The target was a phospholipase D-like domain-containing protein from Burkholderiaceae.

Target sequence (possibly a single domain): MDLVLYGVASARRSIHVLAYVVTYRPLIEALAAKARAGVDVAIAVDYSESVANDRSGYIRRGLDYLSTAGAAVCVVDRFRLMHDKAMVLDGRSVQTGSINYTAAGAQSNSENVVIGWNDLAMAEAFEQHFRSRLAQCRPLDQVR

Starting minibinder: RYLEVDVRGLSPEEAYEKVKKFIEENPEFSKQKGVKIEIREKPGGSYIYVYFPESDIKYIIELR

Modelled complex:
């Protein structure tokens, strides 16, 4: 998870996140701090895991915190699970890999985390992917 | 095309060789001069660092 936090800390203009679920508190705090600083933080999460399966409201409270900090949070709820785990940083760099943005993911020894710095072709491909998910996304404040 | 290599479960040395082979087999990467691939150690694990000086592209792959 250190590499994920490093990527977030490096961003100056935008952080666009595709996530299955986001509950790792150090990451939530880092994203919120960027949003408060005026960075374009936008987060799309999976409906089934982040809303429907969130019986305690624990996941929702973290997402609401991010939204209050100024992040644009939305939920992808069409037909299929969204298992994406990626961030596009400043439109130039991509963090991706097999890790979920959870405490369990931070402790897993079977996951990898990759950052591609300044790989503009990679960043462009992932931004297009992010935009396609936004077309199927509902703003968090419109989801009970 | 970007550096897309699955290194899950590999030792640092195995991951290094797999990344090196991927670069050698893909002309868009292998044609660049001065490419550096390193294993770097830090507390909590190691990682593979890849630097393409001609394009200023950098990859960091965390291993556990």
């Amino acid at each position: 998870m250190d590499l994920v936090l490093y990527g977030v800390a490096s961003a100056r203009r935008s952080i666009h996140v595709l996530a299955y679920v986001v509950t790792y508190r150090p990451l939530i705090e880092a994203l919120a701090a960027k949003a408060r600083a005026g960075v374009d933080v936008a987060i799309a999460v999976d409906y089934s895991e982040s809303v429907a399966n969130d019986r305690s409201g624990y996941i929702r409270r973290g997402l609401d915190y991010l939204s209050t900090a100024g992040a644009a949070v939305c939920v992808v709820d069409r037909f299929r699970l969204m298992h994406d785990k990626a961030m596009v940083l400043d439109g130039r760099s991509v963090q991706t890999g097999s890790i979920n943005y959870t405490a369990a993911g931070a402790q897993s020894n079977s996951e990898n985390v990759v950052i591609g710095w300044n790989d503009l072709a990679m960043a462009e491909a992932f931004e297009q992917h992010f935009r396609s998910r936004l077309a199927q996304c509902r703003p968090l404040d419109q989801v009970r | 095309r970007y550096l897309e290599v699955d290194v899950r479960g590999l030792s640092p040395e195995e991951a290094y060789e797999k990344v090196k082979k991927f670069i050698e087999e893909n002309p868009e990467f292998s044609k660049q001069k001065g490419v550096k691939i390193e294993i770097r150690e830090k507390p909590g694990g190691s990682y593979i660092y890849v630097y393409f000086p001609e394009s200023d592209i950098k990859y960091i792959i965390e291993l556990r």

All structures and binding effects described here came from computation rather than measurement.

## Mutant 1: Y59→K

Y59, on the binder's third strand, lay against target G116 and D119 and hydrogen-bonded to the latter. Swapping it for lysine was a predicted loss, so the starting design remained the parent sequence. The mutant could not be placed reliably on the target. Lysine might seem a natural partner for aspartate, but its flexible chain probably made a poor substitute for the ring and hydroxyl.

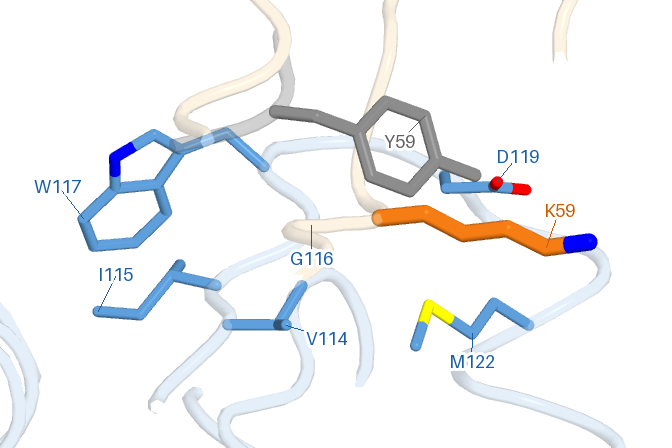
Y59→K laid onto the earlier design's pose, with the old side chain gray, the new one orange, and target residues including G116 and D119 blue. Only one of the repeated predictions is pictured each time, with dashes for its possible hydrogen bonds; the discussion ignores those that don't recur across predictions.

## Mutant 2: K42→E

This swap reversed a charge on the binder's first strand, where K42 had no persistent contact with the target. It was predicted to be helpful, and the mutant became the parent sequence. E42 made no lasting contact either, although binder R8 now reached target S110. The contacts did not clearly explain the gain.

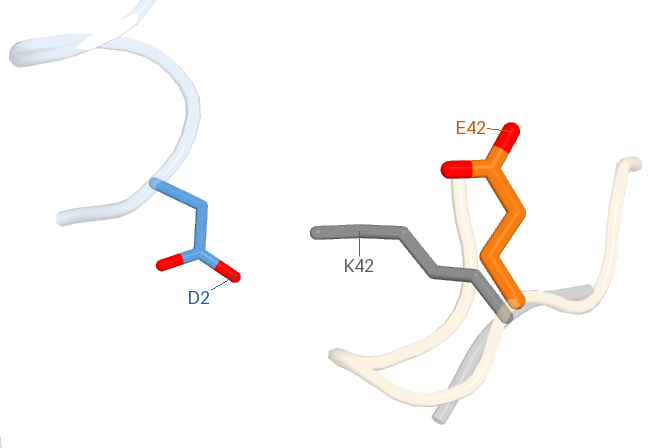
K42→E, shown with target D2.

## Mutant 3: E62→L/R64→P

Binder E62, on the third strand, rested against target L3 and V113 and paired with the V113 backbone. The binder's terminal R64 only grazed target S108, N109 and E111. Replacing both brought a large predicted loss, and no dependable binding geometry emerged. Leucine removed a carboxylate and proline restricted the backbone, either of which might have unsettled this end of the binder.

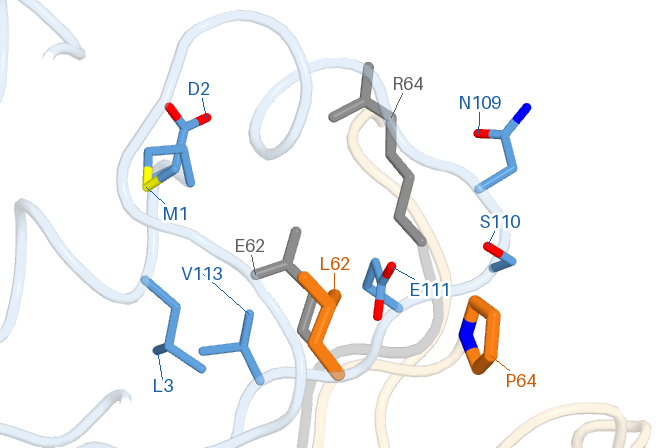
E62→L/R64→P, with target L3, N109, E111 and V113 among the residues drawn.

## Mutant 4: R8→W/K58→E

Binder R8 lay along the target's S110–N112 loop, while K58 leaned on target W117 and shared a backbone hydrogen bond with it. The pair of swaps was predicted to be very harmful, leaving the binder's position uncertain. Losing two positive charges may have been costly near target E111 and D119, though tryptophan's bulk could also have been responsible.

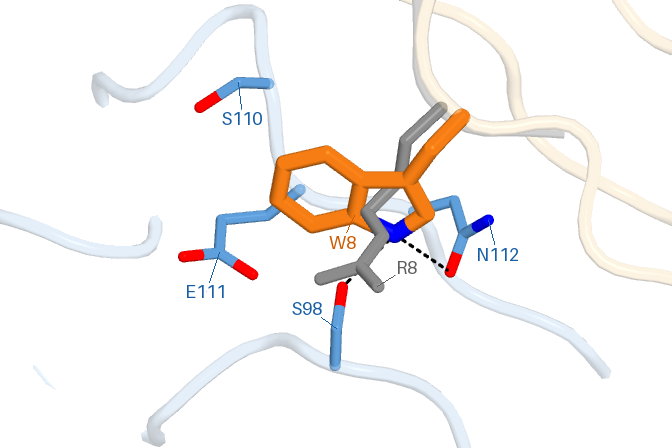
R8→W beside target S98, S110, E111 and N112.

## Mutant 5: R8→K/E62→D

Both swaps preserved charge, one where binder R8 met target S110–N112 and the other where E62 met target L3 and V113. The result was a large predicted loss, with no trustworthy model of the complex. Charge alone was apparently insufficient at one or both sites, where reach or hydrogen-bonding geometry may have mattered.

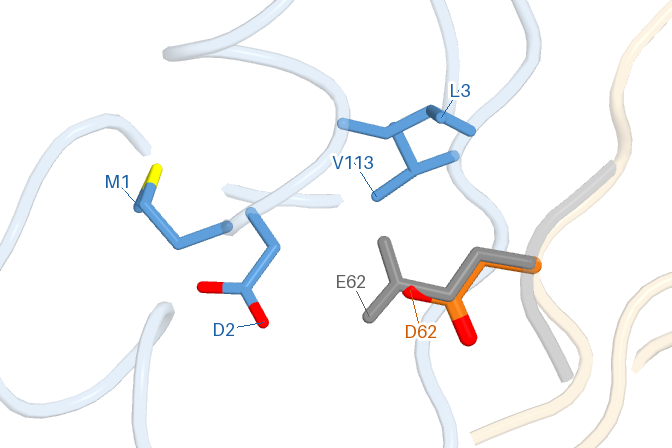
E62→D beside target M1, D2, L3 and V113.

## Mutant 6: Y47→H

Y47, on the binder's second strand, sat against target L3. Histidine here was predicted to be very harmful, and its contacts could not be established. The smaller, more polar ring plausibly covered that leucine less well, or gave less support to the binder's own fold.

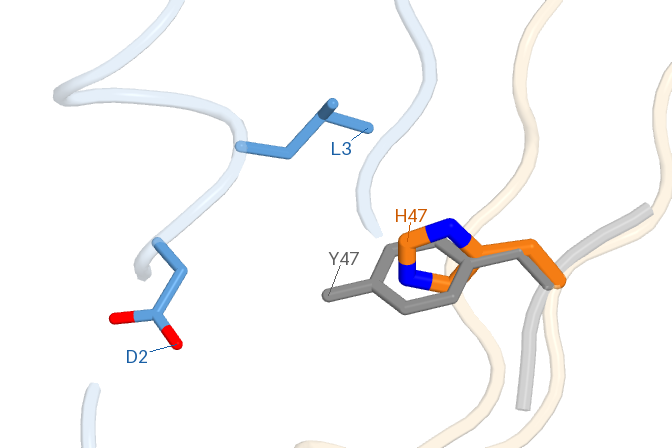
Y47→H, shown with target D2 and L3.

## Mutant 7: E62→G

This swap removed the side chain of binder E62, which touched target L3 and V113. By itself it caused a large predicted loss, and the binder found no convincing placement. Glycine could in principle have kept the backbone hydrogen bond to target V113, so the likely costs were the missing side-chain interactions and a floppier strand.

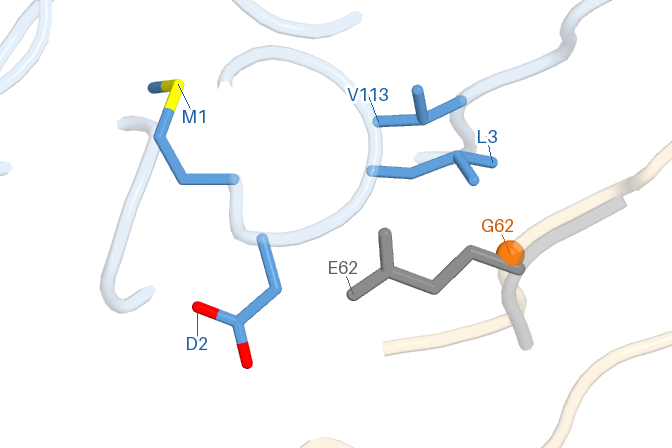
E62→G, with target M1–L3 and V113.

## Mutant 8: Y2→W/D6→K

Near the binder's N-terminus, Y2 nestled against target helix residues M122 and F126, and D6 brushed target N112. Changing them together gave a large predicted loss. The bound arrangement was too uncertain to interpret. Tryptophan may have crowded the helix, or the charge reversal may have disturbed the binder's loop.

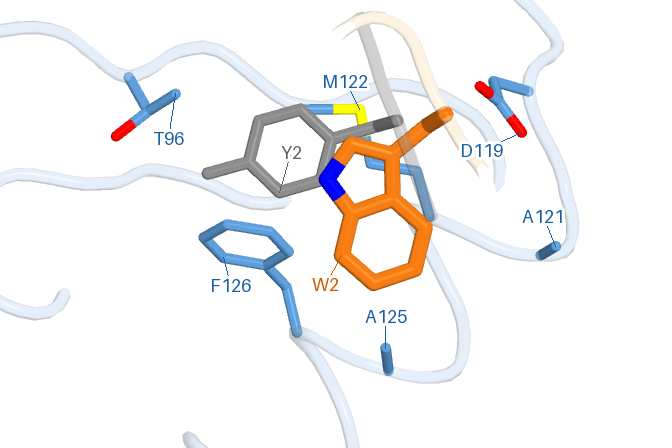
Y2→W among target residues including T96, M122 and F126.

## Mutant 9: G44→N/Y49→H

G44, in a binder loop, made only glancing contact with target D2, and Y49 on the second strand had no regular target partner. This mutant was a predicted gain, and both swaps entered the parent sequence. N44 hydrogen-bonded to target D2, while H49 still had no consistent contact. Elsewhere, binder Y2 picked up target T96, and binder D56 lost a backbone hydrogen bond to target N118. An amide donating to the aspartate offered the simplest explanation, but neither swap was tested alone.

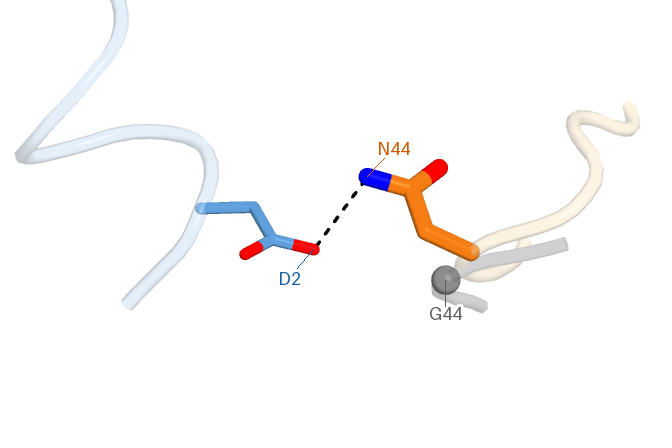
G44→N beside target D2.

## Mutant 10: I61→Q/E62→F

Binder I61 rested on target V114. In the current parent sequence, E62 hydrogen-bonded to the backbone of target M1 and L3, in addition to its earlier contacts. The double swap was predicted to be very harmful and yielded no credible complex. Phenylalanine could not supply the side-chain hydrogen bonds, and glutamine probably suited the target valine less well than isoleucine had.

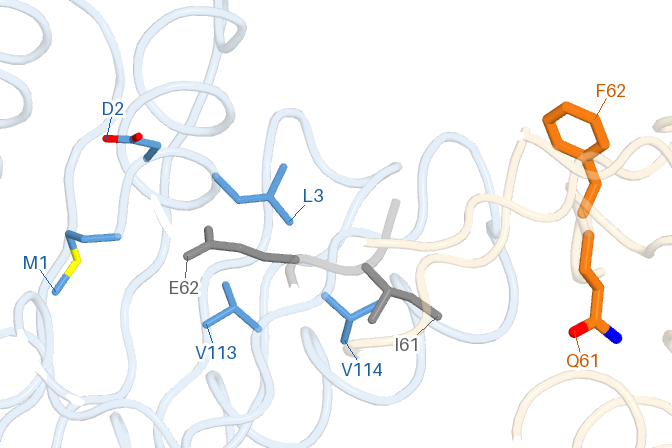
I61→Q/E62→F laid onto the earlier design's pose, with target M1–L3, V113 and V114.

## Mutant 11: Y47→W/E62→Q

Binder Y47 now only skimmed target D2, whereas E62 engaged target M1, L3 and V113. A large predicted loss followed these swaps, and the new contacts remained unresolved. Glutamine kept glutamate's length, but its neutral amide may have been a weaker partner for the target's backbone NH groups. The larger ring at position 47 was another possible cause.

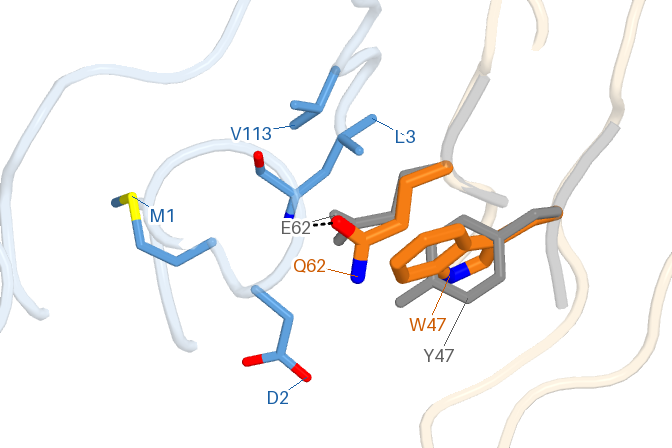
Y47→W/E62→Q, shown with target M1, D2, L3 and V113.

## Mutant 12: K58→Q/Y59→H

On the binder's third strand, K58 paired with target W117, and Y59 contacted target G116, D119 and M122, hydrogen-bonding to the aspartate. Swapping these neighbors was predicted to be very harmful. No reliable placement was found. As with lysine earlier, histidine may have failed to reproduce tyrosine's fit, though the loss of K58 could have contributed.

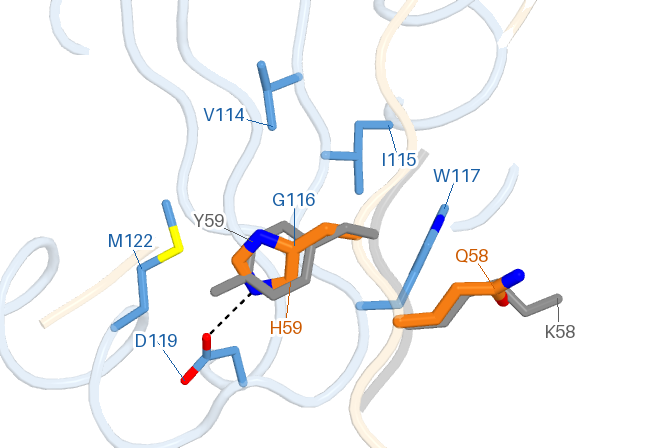
K58→Q/Y59→H alongside target V114–W117, D119 and M122.

## Mutant 13: Y59→I/R64→F

Binder Y59, hydrogen-bonded to target D119, was changed along with R64. By this stage the arginine hydrogen-bonded to the backbone of target G105, A106 and S108 and lay against N109 and E111. The predicted loss was large, and the binding mode was undefined. Both replacements were nonpolar, so the likely cost was lost hydrogen bonding, to the aspartate or to carbonyls at the end of the target helix.

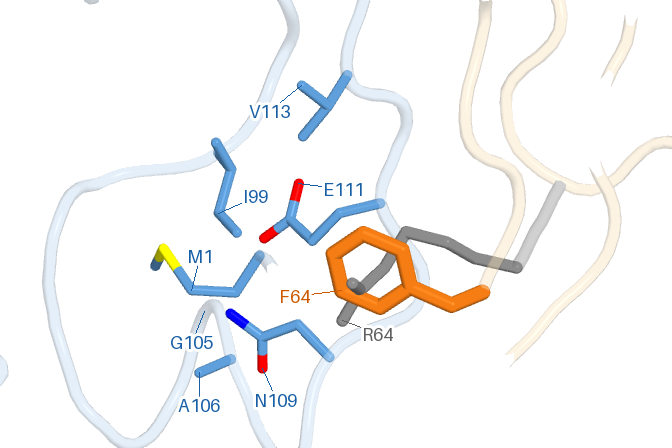
R64→F among target residues including G105, A106, N109 and E111.

## Mutant 14: D6→L/E62→N

Binder D6 now hydrogen-bonded to target N112, and E62 to the backbone at the target's N-terminus. Together the swaps produced a large predicted loss, without a well-defined complex. Leucine had no polar group to offer, and asparagine was shorter than glutamate and uncharged, so either attachment could have failed.

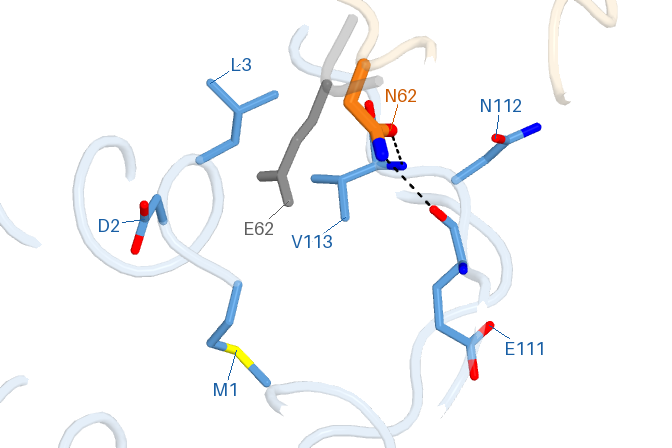
E62→N, with target M1–L3 and E111–V113.

## Mutant 15: R1→W/I61→L

Binder R1 scarcely reached target A125, while I61 sat against target V114. This combination was predicted to be very harmful and left the binder's orientation in doubt. Leucine preserved hydrophobicity but lacked the β-branching that favors strands, which may have mattered. A bulky tryptophan at the terminus could equally have interfered.

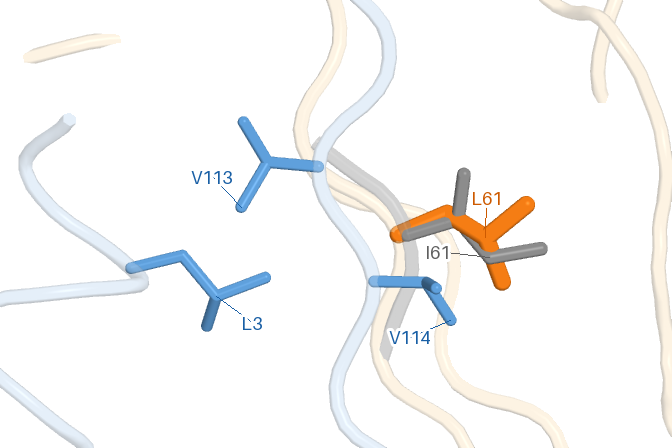
I61→L, shown with target L3, V113 and V114.

## Mutant 16: N44→R/I60→R

Binder N44 hydrogen-bonded to target D2. Binder I60 contacted target L3 and W117 and paired with the I115 backbone. Arginine at both positions led to a large predicted loss, with no interface firm enough to inspect. A long, charged side chain may have fitted badly in the middle of the strand pairing, or the link to target D2 may have been disrupted.

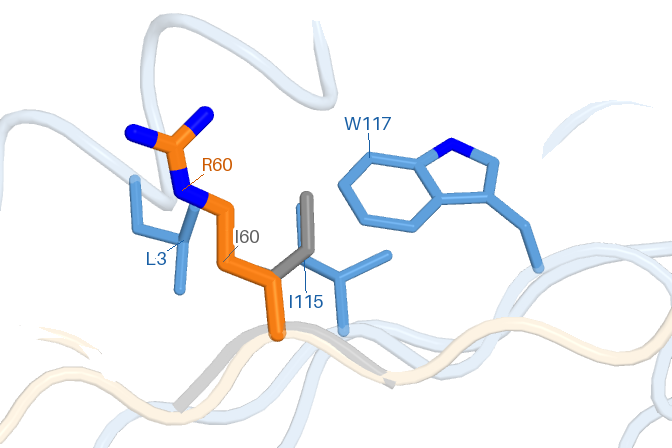
I60→R beside target L3, I115 and W117.

## Mutant 17: R1→K/I60→T

These swaps changed binder R1, in marginal contact with target A125, and I60, which lay against target L3 and W117. They gave a predicted gain and were carried into the parent sequence. K1 had no sustained target contact. T60 kept the contact with target L3 and the backbone bond to I115, and now hydrogen-bonded to W117. Threonine probably suited the site by adding a hydroxyl while staying compact and β-branched, although its effect was not separated from that of K1.

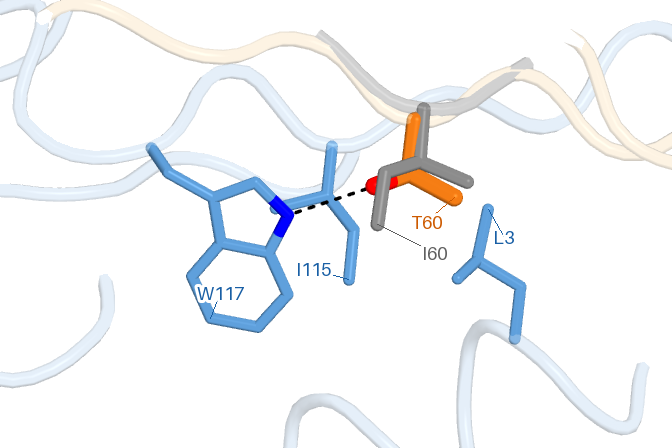
I60→T beside target L3, I115 and W117.

## Mutant 18: R8→N/G9→T

Binder R8 stretched along target S110–N112, and G9 lightly touched target N109. The two swaps were predicted to be very harmful, and the mutant could not be positioned with any certainty. Asparagine may have been too short to span the target loop, or threonine may have resisted a backbone shape that glycine allowed.

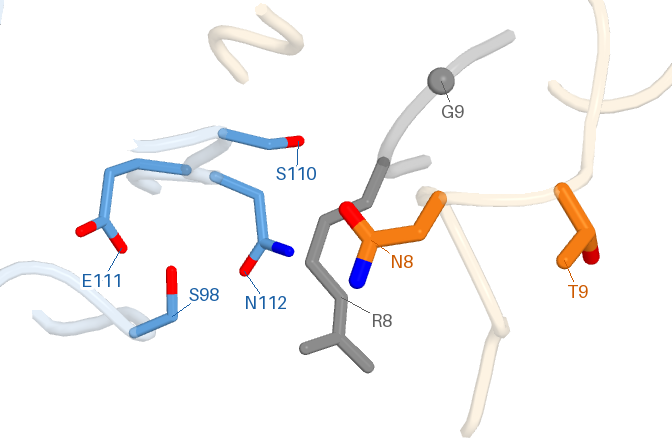
R8→N/G9→T, with target S98 and S110–N112.

## Mutant 19: Y2→I/E62→P

Binder Y2 contacted target T96, M122 and F126, while E62 hydrogen-bonded to the backbone of target M1, L3 and V113. The outcome was a large predicted loss, this time with interpretable contacts. I2 touched target V114 and M122, but no longer T96 or F126. P62 rested on target V113 with none of the former hydrogen bonds, consistent with proline lacking both a carboxylate and a backbone NH.

Binder E4 gained contacts with target N112 and V114, and binder Y47 with target L3. However, binder D6 and V7 lost their hydrogen bonds to target N112, and R8 left target S110. The disturbance therefore seemed to spread beyond the two swapped sites.

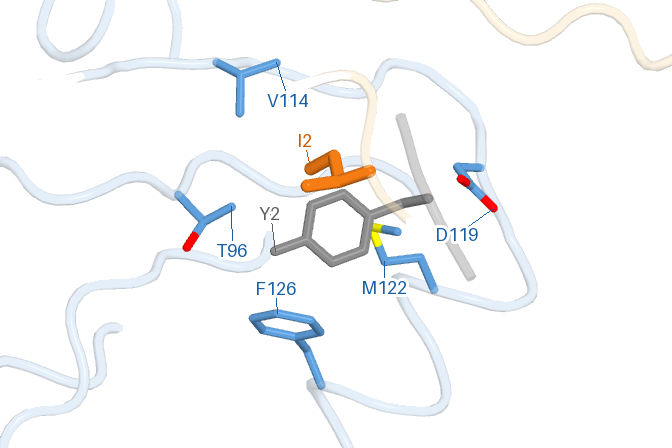
Y2→I, shown with target T96, V114, D119, M122 and F126.

## The resulting design

Mutant 17 was the best design overall, a large predicted gain over the start, with a confidently modelled interface. It carried R1→K/K42→E/G44→N/Y49→H/I60→T.

Final sequence: KYLEVDVRGLSPEEAYEKVKKFIEENPEFSKQKGVKIEIREEPNGSYIHVYFPESDIKYTIELR

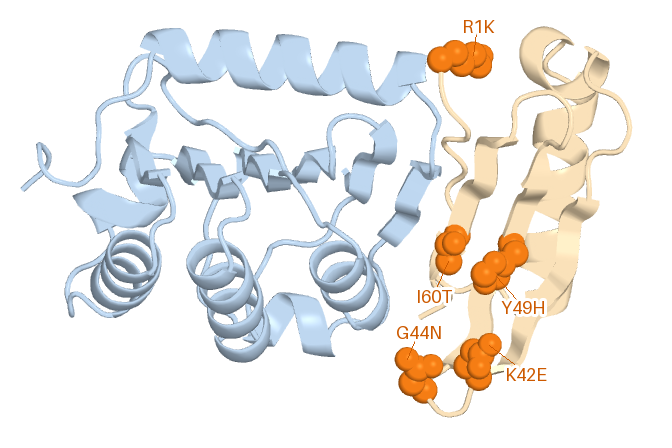
The whole final complex, with the target pale blue, the binder pale orange, and side chains that differ from the start as orange spheres.

## What this target wanted from a binder

The predictions favored a binder strand running along target V113–W117, held by backbone hydrogen bonds from positions 58, 60 and 62. On that strand they favored lysine at 58 against target W117, tyrosine at 59 for target D119, a compact threonine at 60 beside target L3 and W117, and isoleucine at 61 over target V114. Glutamate at 62 reached the backbone at the target's N-terminus, and every mutant that replaced it was a large predicted loss, although only glycine was tried alone.

Around the strand, the favored design placed binder Y2 against target T96, M122 and F126, and the amide of N44 beside target D2. Binder D6 and the V7 backbone hydrogen-bonded to target N112. Long arginines at 8 and 64 served the target's S110–N112 loop and the backbone around G105–S108, respectively.

The predictions argued most directly against lysine at 59, histidine at 47 and glycine at 62. Paired swaps, where blame was less certain, also discouraged proline near the binder's C-terminus, arginine at 60, added tryptophans, and nonpolar replacements for hydrogen-bonding side chains. Even keeping the same charges was no guarantee, which suggested that this surface selected for side-chain length and shape as well.